Q: How does an antibody grip a site where short stretches of strand meet glycine-rich loops, and hydrophobic side chains sit among charged ones? The target is a DUF2188 domain-containing protein from Actinomycetes, and the binder is an antibody Fv.

Target sequence: MGQRHVVPGGGGGGWKVVGAATGSTESSTNTQADAIDEARRQLENSDGGEILIHGIDGSVRDRRTVQSS

Starting heavy and light chains: VH: QVQLVQSGAEVKKPGASVKVSCKAFGYTFTLYGIHWVRQAPGQGLEWVGWIIPVPGYTNYAQKFQGRVTMTRDTSISTAYMELSRLRSDDTAVYYCARAFIKEYGFDIWGQGTMVTVSS VL: DIQMTQSPSSVSASVGDRVTIACRASESISSYLNWYQQRPGKAPQLLIYAASTLHSGVPSRFSGSGSGTDFTLTINSLQPEDFATYYCQQMYTVRSTFGGGTKLEIK

A model of the two together, with the target as the first chain:
């Protein structure tokens, strides 16, 4: 089961999808909603898993479960 | 009880590096962002950056890009801040702080670590 | 980055006085504004978050107001323990910034 983190972007704004295993930015989007959608798509295209959604302070605000497709 | 405990004071020469630790007690370390804030003697608070303990994702203030590295060891609930190529104007108390769940603020602060940079 | 400007930089007041401290953001930060109190030699302590919400355990003589760019911390009926430095902080963006501080001194 995979894990993706939706995190706020740096000084340029926007949002990022970061892989739990790599710790690396996998995608960048303009909005949090788009980052959540992209994280879901990535997990659906693999073994499914969990999306952890972080606020702008870095703390976890929400979790979403994703089924594989 | 919830607290953050930092490593002791450091004295460094210009050009050296310093690594400050911040150990969390009494809460689930992986659920909260850890922020670093510094305060030069007689001066105000300056945000340095933050780390998300899982997956280890960081953001730094512009002026510290390229000189600061924030890491953590989740097995011992500890965050670290390393500042390199030190200069005299890096002399400050360095605080770690926990981001408050559900609200945007720092509700728990470490006691501070004095870093003195002098020749 | 968003600049936070506090005024005044210092203020002298007596026990029992009412004090108002201002904080202005260089662009709108909605209500993502926090206030901290720092006593000499101590770490800062959260007073108010979300512009107007008192943190747990903070006395009701403290209040915050404002949204957008202009924010105010008010201390009613100053007590001896209130003589400290106060900082505002925006957390509307990831790169958070603090105001320059307001030192509240006994007259």
């Amino acid at each position: 089961m995979g894990q993706r983190h939706v995190v706020p972007g740096g000084g340029g704004g926007g949002w990022k999808v970061v892989g739990a295993a790599t710790g690396s930015t996998e995608s960048s989007t303009n909005t949090q909603a788009d980052a959540i959608d992209e994280a879901r798509r990535q997990l659906e295209n693999s073994d499914g898993g969990e999306i952890l959604i972080h606020g702008i302070d870095g703390s976890v605000r929400d979790r979403r479960t994703v089924q594989s497709s | 009880q919830v607290q953050l405990v930092q490593s002791g004071a450091e004295v460094k020469k210009p050009g050296a590096s310093v690594k400050v630790s911040c150990k969390a007690f009494g809460y689930t370390f992986t659920l909260y962002g850890i922020h670093w804030v510094r305060q030069a003697p007689g001066q105000g608070l300056e945000w340095v950056g933050w780390i998300i303990p899982v997956p280890g994702y960081t953001n730094y203030a512009q002026k510290f890009q390229g000189r600061v590295t924030m890491t953590r060891d989740t097995s011992i609930s500890t965050a670290y801040m390393e500042l390199s190529r030190l200069r005299s104007d890096d002399t400050a108390v360095y605080y770690c702080a926990r981001a408050f769940i559900k609200e945007y603020g720092f509700d728990i602060w470490g006691q501070g670590t004095m870093v003195t940079v002098s020749s | 980055d968003i600049q936070m400007t506090q005024s005044p930089s210092s203020v002298s007041a007596s026990v029992g006085d009412r004090v108002t401290i201002a904080c202005r953001a260089s662009e709108s930060i909605s209500s993502y504004l926090n206030w901290y109190q720092q006593r000499p030699g101590k770490a800062p302590q959260l007073l108010i978050y979300a512009a107007s919400t008192l943190h747990s355990g903070v006395p009701s003589r403290f209040s915050g107001s404002g949204s957008g760019t202009d924010f105010t911390l008010t201390i009613n009926s100053l007590q001896p323990e209130d003589f400290a430095t106060y900082y505002c902080q925006q957390m509307y963006t990831v790169r958070s910034t603090f105001g320059g501080g307001t030192k509240l001194e006994i007259k």

A: In general, it has to cover nonpolar surface while replacing the hydrogen bonds that buried polar groups lose with water. Every structure and binding effect described here comes from computation, not measurement. Numbering is sequential along each chain, and residues labelled heavy or light are the antibody's. Each variant is compared with the parent sequence, meaning the best design so far.

Q: Is the light V94P variant worth pursuing for binding?

A: No, it is predicted to bind worse, so light Val94 stays in CDR-L3. Neither version yields a reliable model of the complex, so contacts cannot explain the difference.

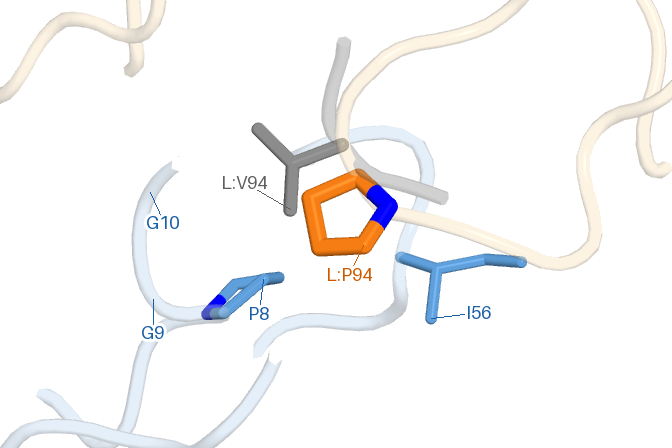
Light V94P is shown near target Pro8, Gly9, Gly10 and Ile56, with the old side chain gray, the new one orange and the target's residues blue. In every panel, a dashed line is a polar contact in that particular model; the discussion ignores those that don't recur across predictions.

Q: Might the variant combining heavy Y32H and P55I bind more poorly?

A: No, it is expected to bind better, and it becomes the parent sequence. The antibody now takes up a well-defined position. Heavy Ile55 in CDR-H2 rests against target His5 and Val18, while heavy His32 in CDR-H1 only grazes target Ser59. The isoleucine's nonpolar contact may help, but the substitutions come together, so neither can take the credit alone.

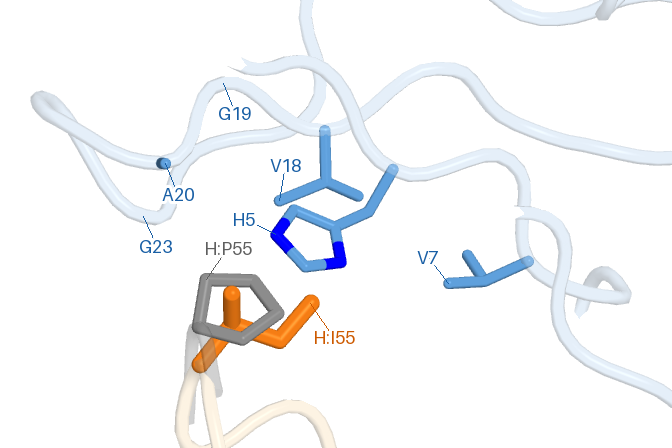
Heavy P55I is shown with target His5, Val7 and Val18.

Q: How does predicted affinity change with heavy Y104R?

A: Predicted affinity rises, and the substitution is kept. The CDR-H3 tyrosine lies against target Ile56 and hydrogen-bonds to target Arg61, whereas the arginine just brushes target Asp57. The benefit may come through its neighbours: the backbone of heavy Phe100 gains a hydrogen bond to target Ser59, and heavy Glu103 now touches target Ile56 and bonds to its backbone.

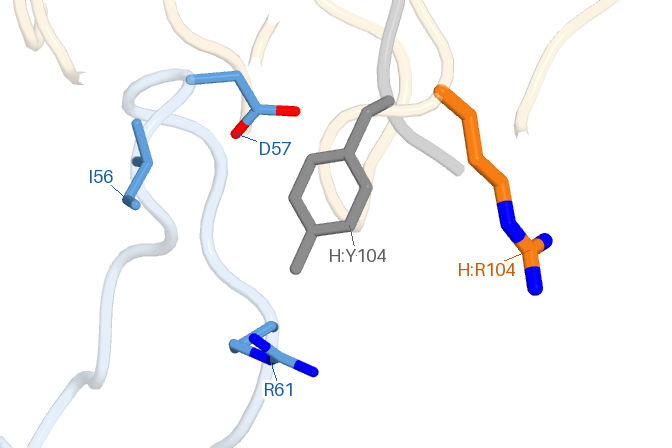
Heavy Y104R is shown with target Ile56, Asp57 and Arg61.

Q: Is heavy N59S worth pursuing?

A: No, its predicted binding is far worse. Heavy Asn59 in CDR-H2 skims target Pro8, Gly9 and Gly10. Serine skims only the last of these, and the antibody shifts on the target. Such light contacts hardly explain so large a loss, though the asparagine may help position the binder.

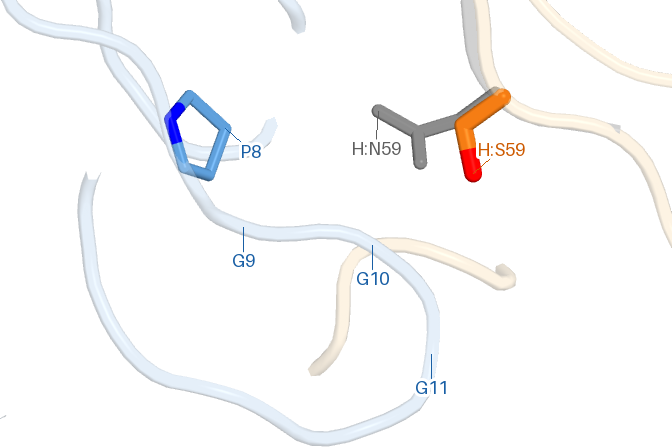
Heavy N59S is shown beside the target stretch from Pro8 to Gly11.

Q: Might heavy I52L be expected to bind more poorly?

A: Yes, much poorer binding is expected. Both isomers sit in CDR-H2 against target Val7, His54 and Gly58, so the contacts offer no explanation. Possibly isoleucine, which branches closer to the backbone, fits this surface better.

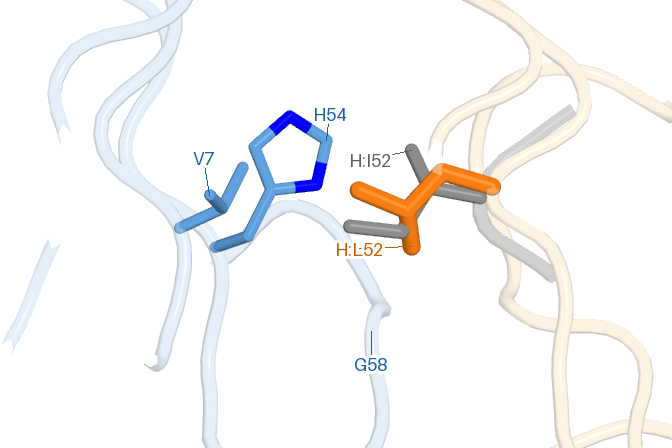
Heavy I52L is shown with target Val7, His54 and Gly58.

Q: Describe the change in predicted affinity from heavy A99N.

A: Predicted affinity falls steeply. Heavy Ala99 in CDR-H3 nestles against target Asp57, and its backbone hydrogen-bonds to target Ser59. With asparagine, the complex cannot be modelled with confidence, which may mean there is no room for a larger, polar side chain.

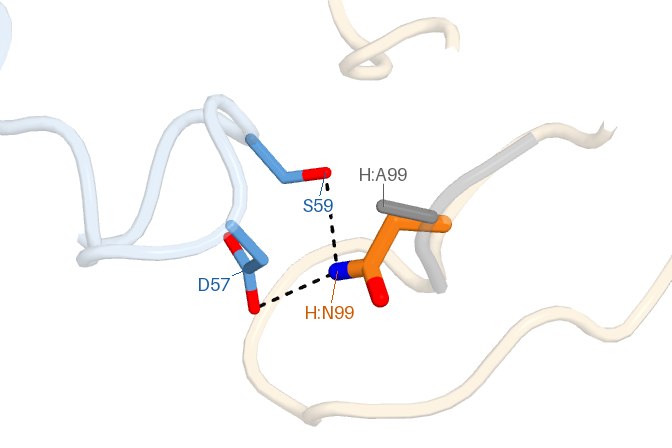
Heavy A99N is shown with target Asp57 and Ser59.

Q: Is the heavy E103Y variant worth taking further?

A: Yes, it is predicted to bind better and becomes the parent sequence. Heavy Glu103 hydrogen-bonds to the backbone of target Ile56 and Asp57, but it also holds a negative charge near that aspartate. Tyrosine makes no consistent target contact, so relief of repulsion is a plausible cause. Heavy Arg104 and light Met91 also settle against target Ile56, while heavy Phe100 loses its backbone bond to target Ser59.

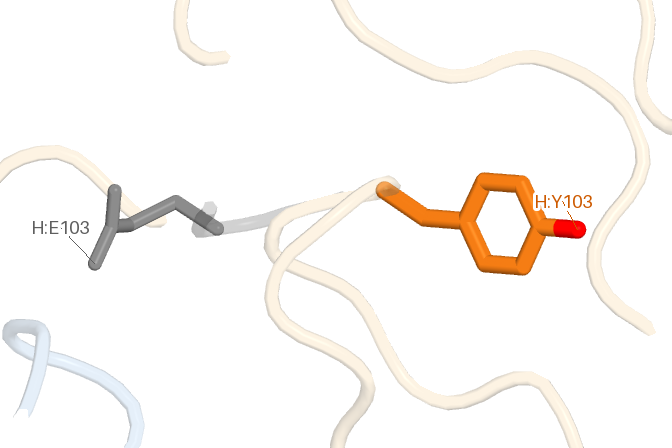
Heavy E103Y is shown with the old binder laid onto the new pose and no target residue close enough to draw.

Q: With that tyrosine in place, might heavy R104Y weaken binding?

A: Yes, far weaker binding is expected, so arginine stays. Heavy Arg104 contacts target Ile56, while tyrosine reaches target Asp57 and Arg61 as well. Heavy Trp50 gains a hydrogen bond to the backbone of target Ile56, but light Met91 loses contact with that residue, and heavy Ile101 trades packing against target Arg61 for a backbone bond. These exchanges do not clearly explain the loss. Arginine is preferred in both backgrounds, perhaps because its charge suits the surroundings of target Asp57.

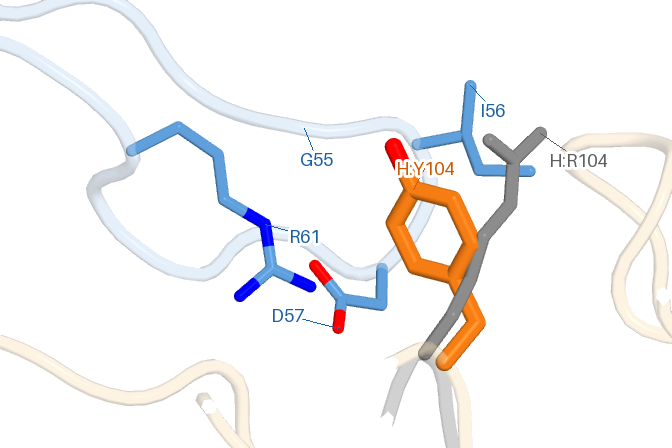
Heavy R104Y is shown with target Gly55, Ile56, Asp57 and Arg61.

Q: What happens to predicted affinity with heavy L31E?

A: Predicted affinity falls. This CDR-H1 position keeps its backbone-to-backbone hydrogen bond with target Val60, but exchanges leucine's packing against that valine for a salt bridge to target Arg63. The ion pair probably fails to repay the lost hydrophobic contact and the cost of stripping water from the charges.

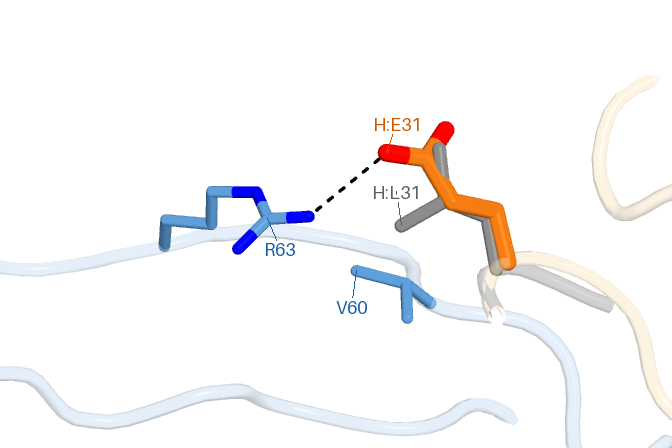
Heavy L31E is shown with target Val60 and Arg63.

Q: Is heavy H35K worth pursuing for binding?

A: No, it is computed to bind far worse. Heavy His35 in CDR-H1 lies against target Asp57 and hydrogen-bonds to its backbone. Lysine leaves no dependable binding arrangement. Although its charge could complement an aspartate, its flexible chain may be unable to reproduce the ring's fit.

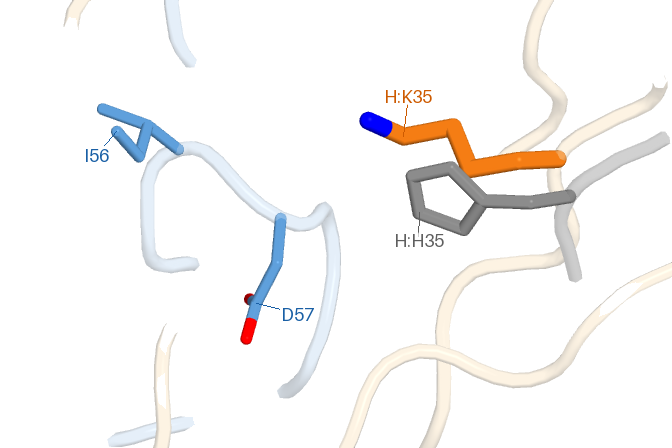
Heavy H35K is shown with target Ile56 and Asp57.

Q: Might heavy Y57M bind the target more poorly?

A: Yes, a large loss is expected. Heavy Tyr57 in CDR-H2 covers target Val7 and Lys16 and hydrogen-bonds to the backbone of target Pro8. Methionine retains only the valine contact, and light Met91 comes away from target Ile56. The site seems to reward a broad ring carrying a hydrogen-bond donor, and methionine offers neither feature.

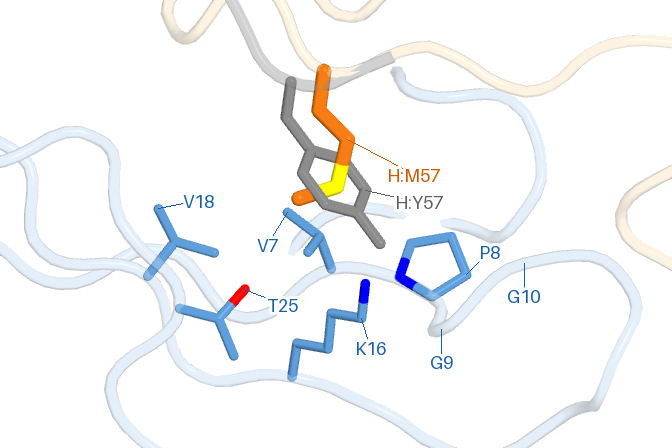
Heavy Y57M is shown with target Val7, Pro8, Lys16 and their neighbours.

Q: Describe the effect of heavy G33S on predicted affinity.

A: Predicted affinity drops. Serine keeps this CDR-H1 glycine's backbone bond to target Ser59, adds hydrogen bonds to that residue and the backbone of target Asp57, and touches target Gly58. Heavy Tyr103 gains contacts too. However, heavy Leu31, Ile101 and Arg104 lose their packing against target Val60, Arg61 and Ile56, respectively. Even a small side chain here appears to disturb the surrounding fit.

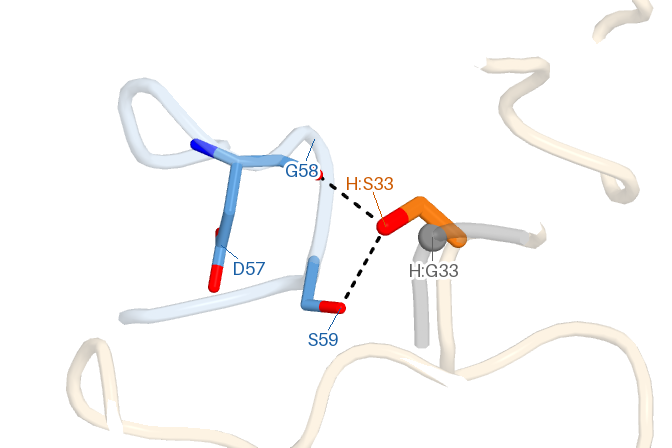
Heavy G33S is shown with target Asp57, Gly58 and Ser59.

Q: Is heavy N59D a variant to pursue?

A: No, modelled binding is far worse. Asparagine's faint contacts with target Pro8, Gly9 and Gly10 give way to a complex too uncertain to interpret. Aspartate is nearly the same size, which points to the added charge or the missing amide donor.

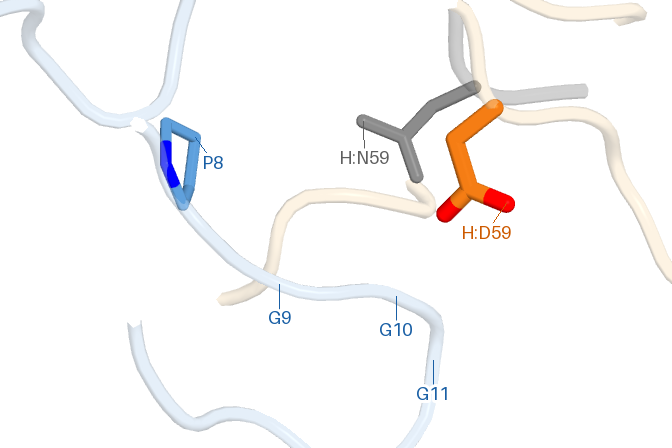
Heavy N59D is shown with target Pro8, Gly9, Gly10 and Gly11.

Q: Might heavy H35R be expected to bind more poorly?

A: Yes, much poorer binding is expected. Histidine's close fit to target Asp57 is replaced by no trustworthy placement of the antibody. Together with the lysine result, this suggests that long cationic side chains do not fit here.

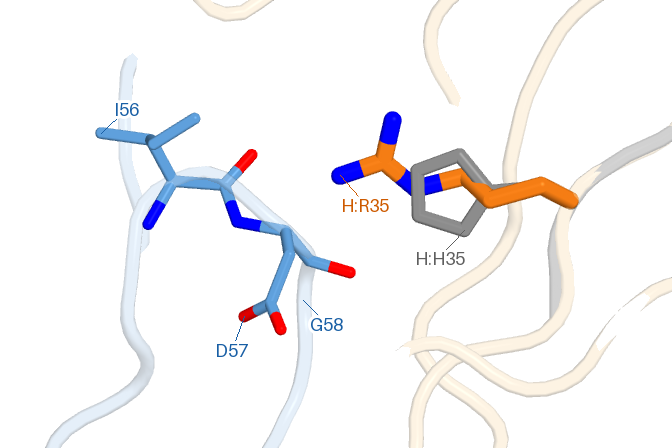
Heavy H35R is shown with target Ile56, Asp57 and Gly58, the variant laid onto the earlier design's pose.

Q: How does predicted affinity respond to heavy F100S?

A: Predicted affinity rises, and this becomes the parent sequence. The CDR-H3 phenylalanine scarcely reaches target Asp57 and Ser59, whereas the serine's backbone hydrogen-bonds to target Ser59 and Arg61. Heavy Trp50 also closes onto target Ile56 and Asp57, bonding to the isoleucine's backbone. Heavy Ile101 loses its packing against target Arg61, as does light Met91 against target Ile56. Removing a bulky, little-used ring may let the loop seat more closely.

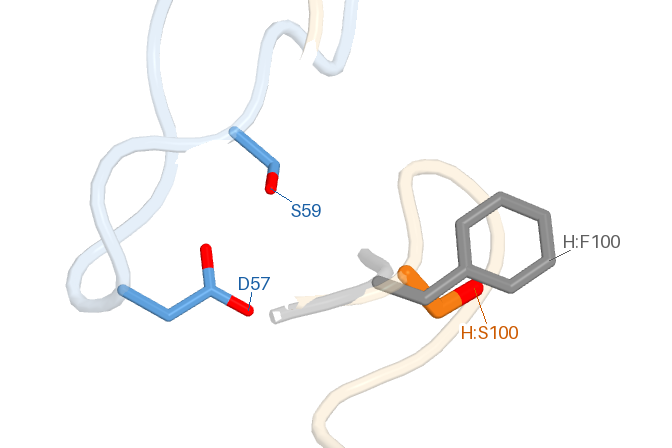
Heavy F100S is shown with target Asp57 and Ser59.

Q: Is heavy Y103F worth pursuing?

A: Not for binding, which is predicted to stay about the same, so tyrosine remains. In this background both residues hydrogen-bond to target Arg61 through their backbone, and the hydroxyl appears dispensable.

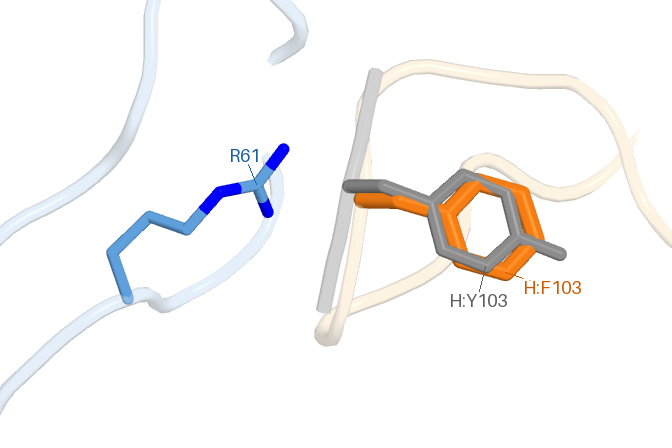
Heavy Y103F is shown with target Arg61.

Q: With heavy Ser100 present, might heavy N59D bind more poorly than the parent sequence?

A: Yes, poorer binding is expected. Asparagine lightly touches the target from Pro8 to Gly11, while aspartate presses against target Gly10. Heavy Trp50 loses both its packing and its hydrogen bond with target Ile56, which supports the idea that heavy Asn59 helps align its neighbours.

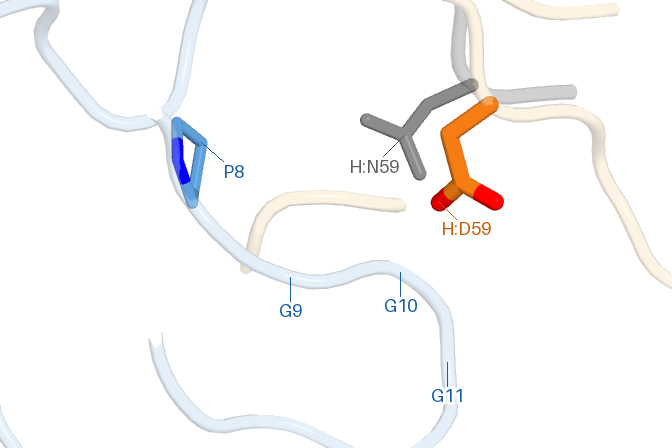
Heavy N59D is shown beside target residues Pro8 to Gly11.

Q: Which design ranks best overall?

A: The one carrying heavy Y32H, P55I, F100S, E103Y and Y104R, with the light chain unchanged. It is predicted to bind far better than the starting antibody, and its interface is modelled with confidence.

Its sequence: VH: QVQLVQSGAEVKKPGASVKVSCKAFGYTFTLHGIHWVRQAPGQGLEWVGWIIPVIGYTNYAQKFQGRVTMTRDTSISTAYMELSRLRSDDTAVYYCARASIKYRGFDIWGQGTMVTVSS VL: DIQMTQSPSSVSASVGDRVTIACRASESISSYLNWYQQRPGKAPQLLIYAASTLHSGVPSRFSGSGSGTDFTLTINSLQPEDFATYYCQQMYTVRSTFGGGTKLEIK

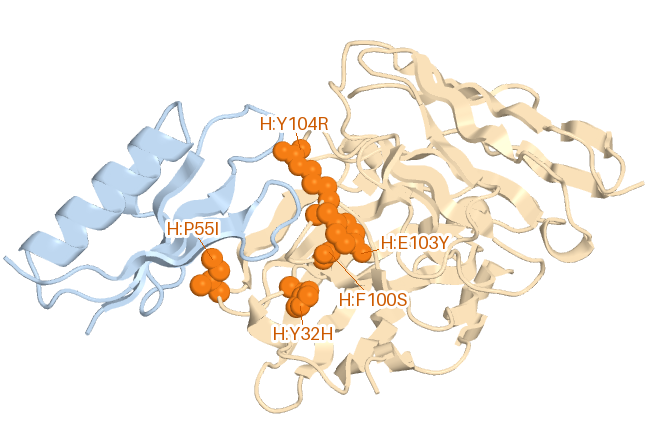
The whole final complex is shown with the target pale blue, the binder pale orange and the side chains that differ from the start as orange spheres.

Q: What does this target want from a binder?

A: The predictions favor a close fit along target Ile56 to Arg61, with hydrogen bonds that largely involve backbone atoms. That means small residues at heavy 33, 99 and 100 (glycine, alanine and serine), histidine at heavy 35, and leucine at heavy 31 against target Val60. Heavy Trp50, heavy Arg104 and light Val94 gather around target Ile56, and either tyrosine or phenylalanine serves at heavy 103.

Over the strand surface around target His5, Val7, Lys16 and Val18, they favor branched hydrophobic side chains, as in heavy Ile52 and Ile55, along with the ring and hydroxyl of heavy Tyr57. Beside the target's glycine run, they prefer the neutral amide of heavy Asn59.

They disfavor acidic residues at heavy 31, 59 and 103, long cations at heavy 35, and extra bulk against target Asp57 to Ser59. An added salt bridge or hydrogen bond is no assurance of better predicted binding when it costs packing that is already there.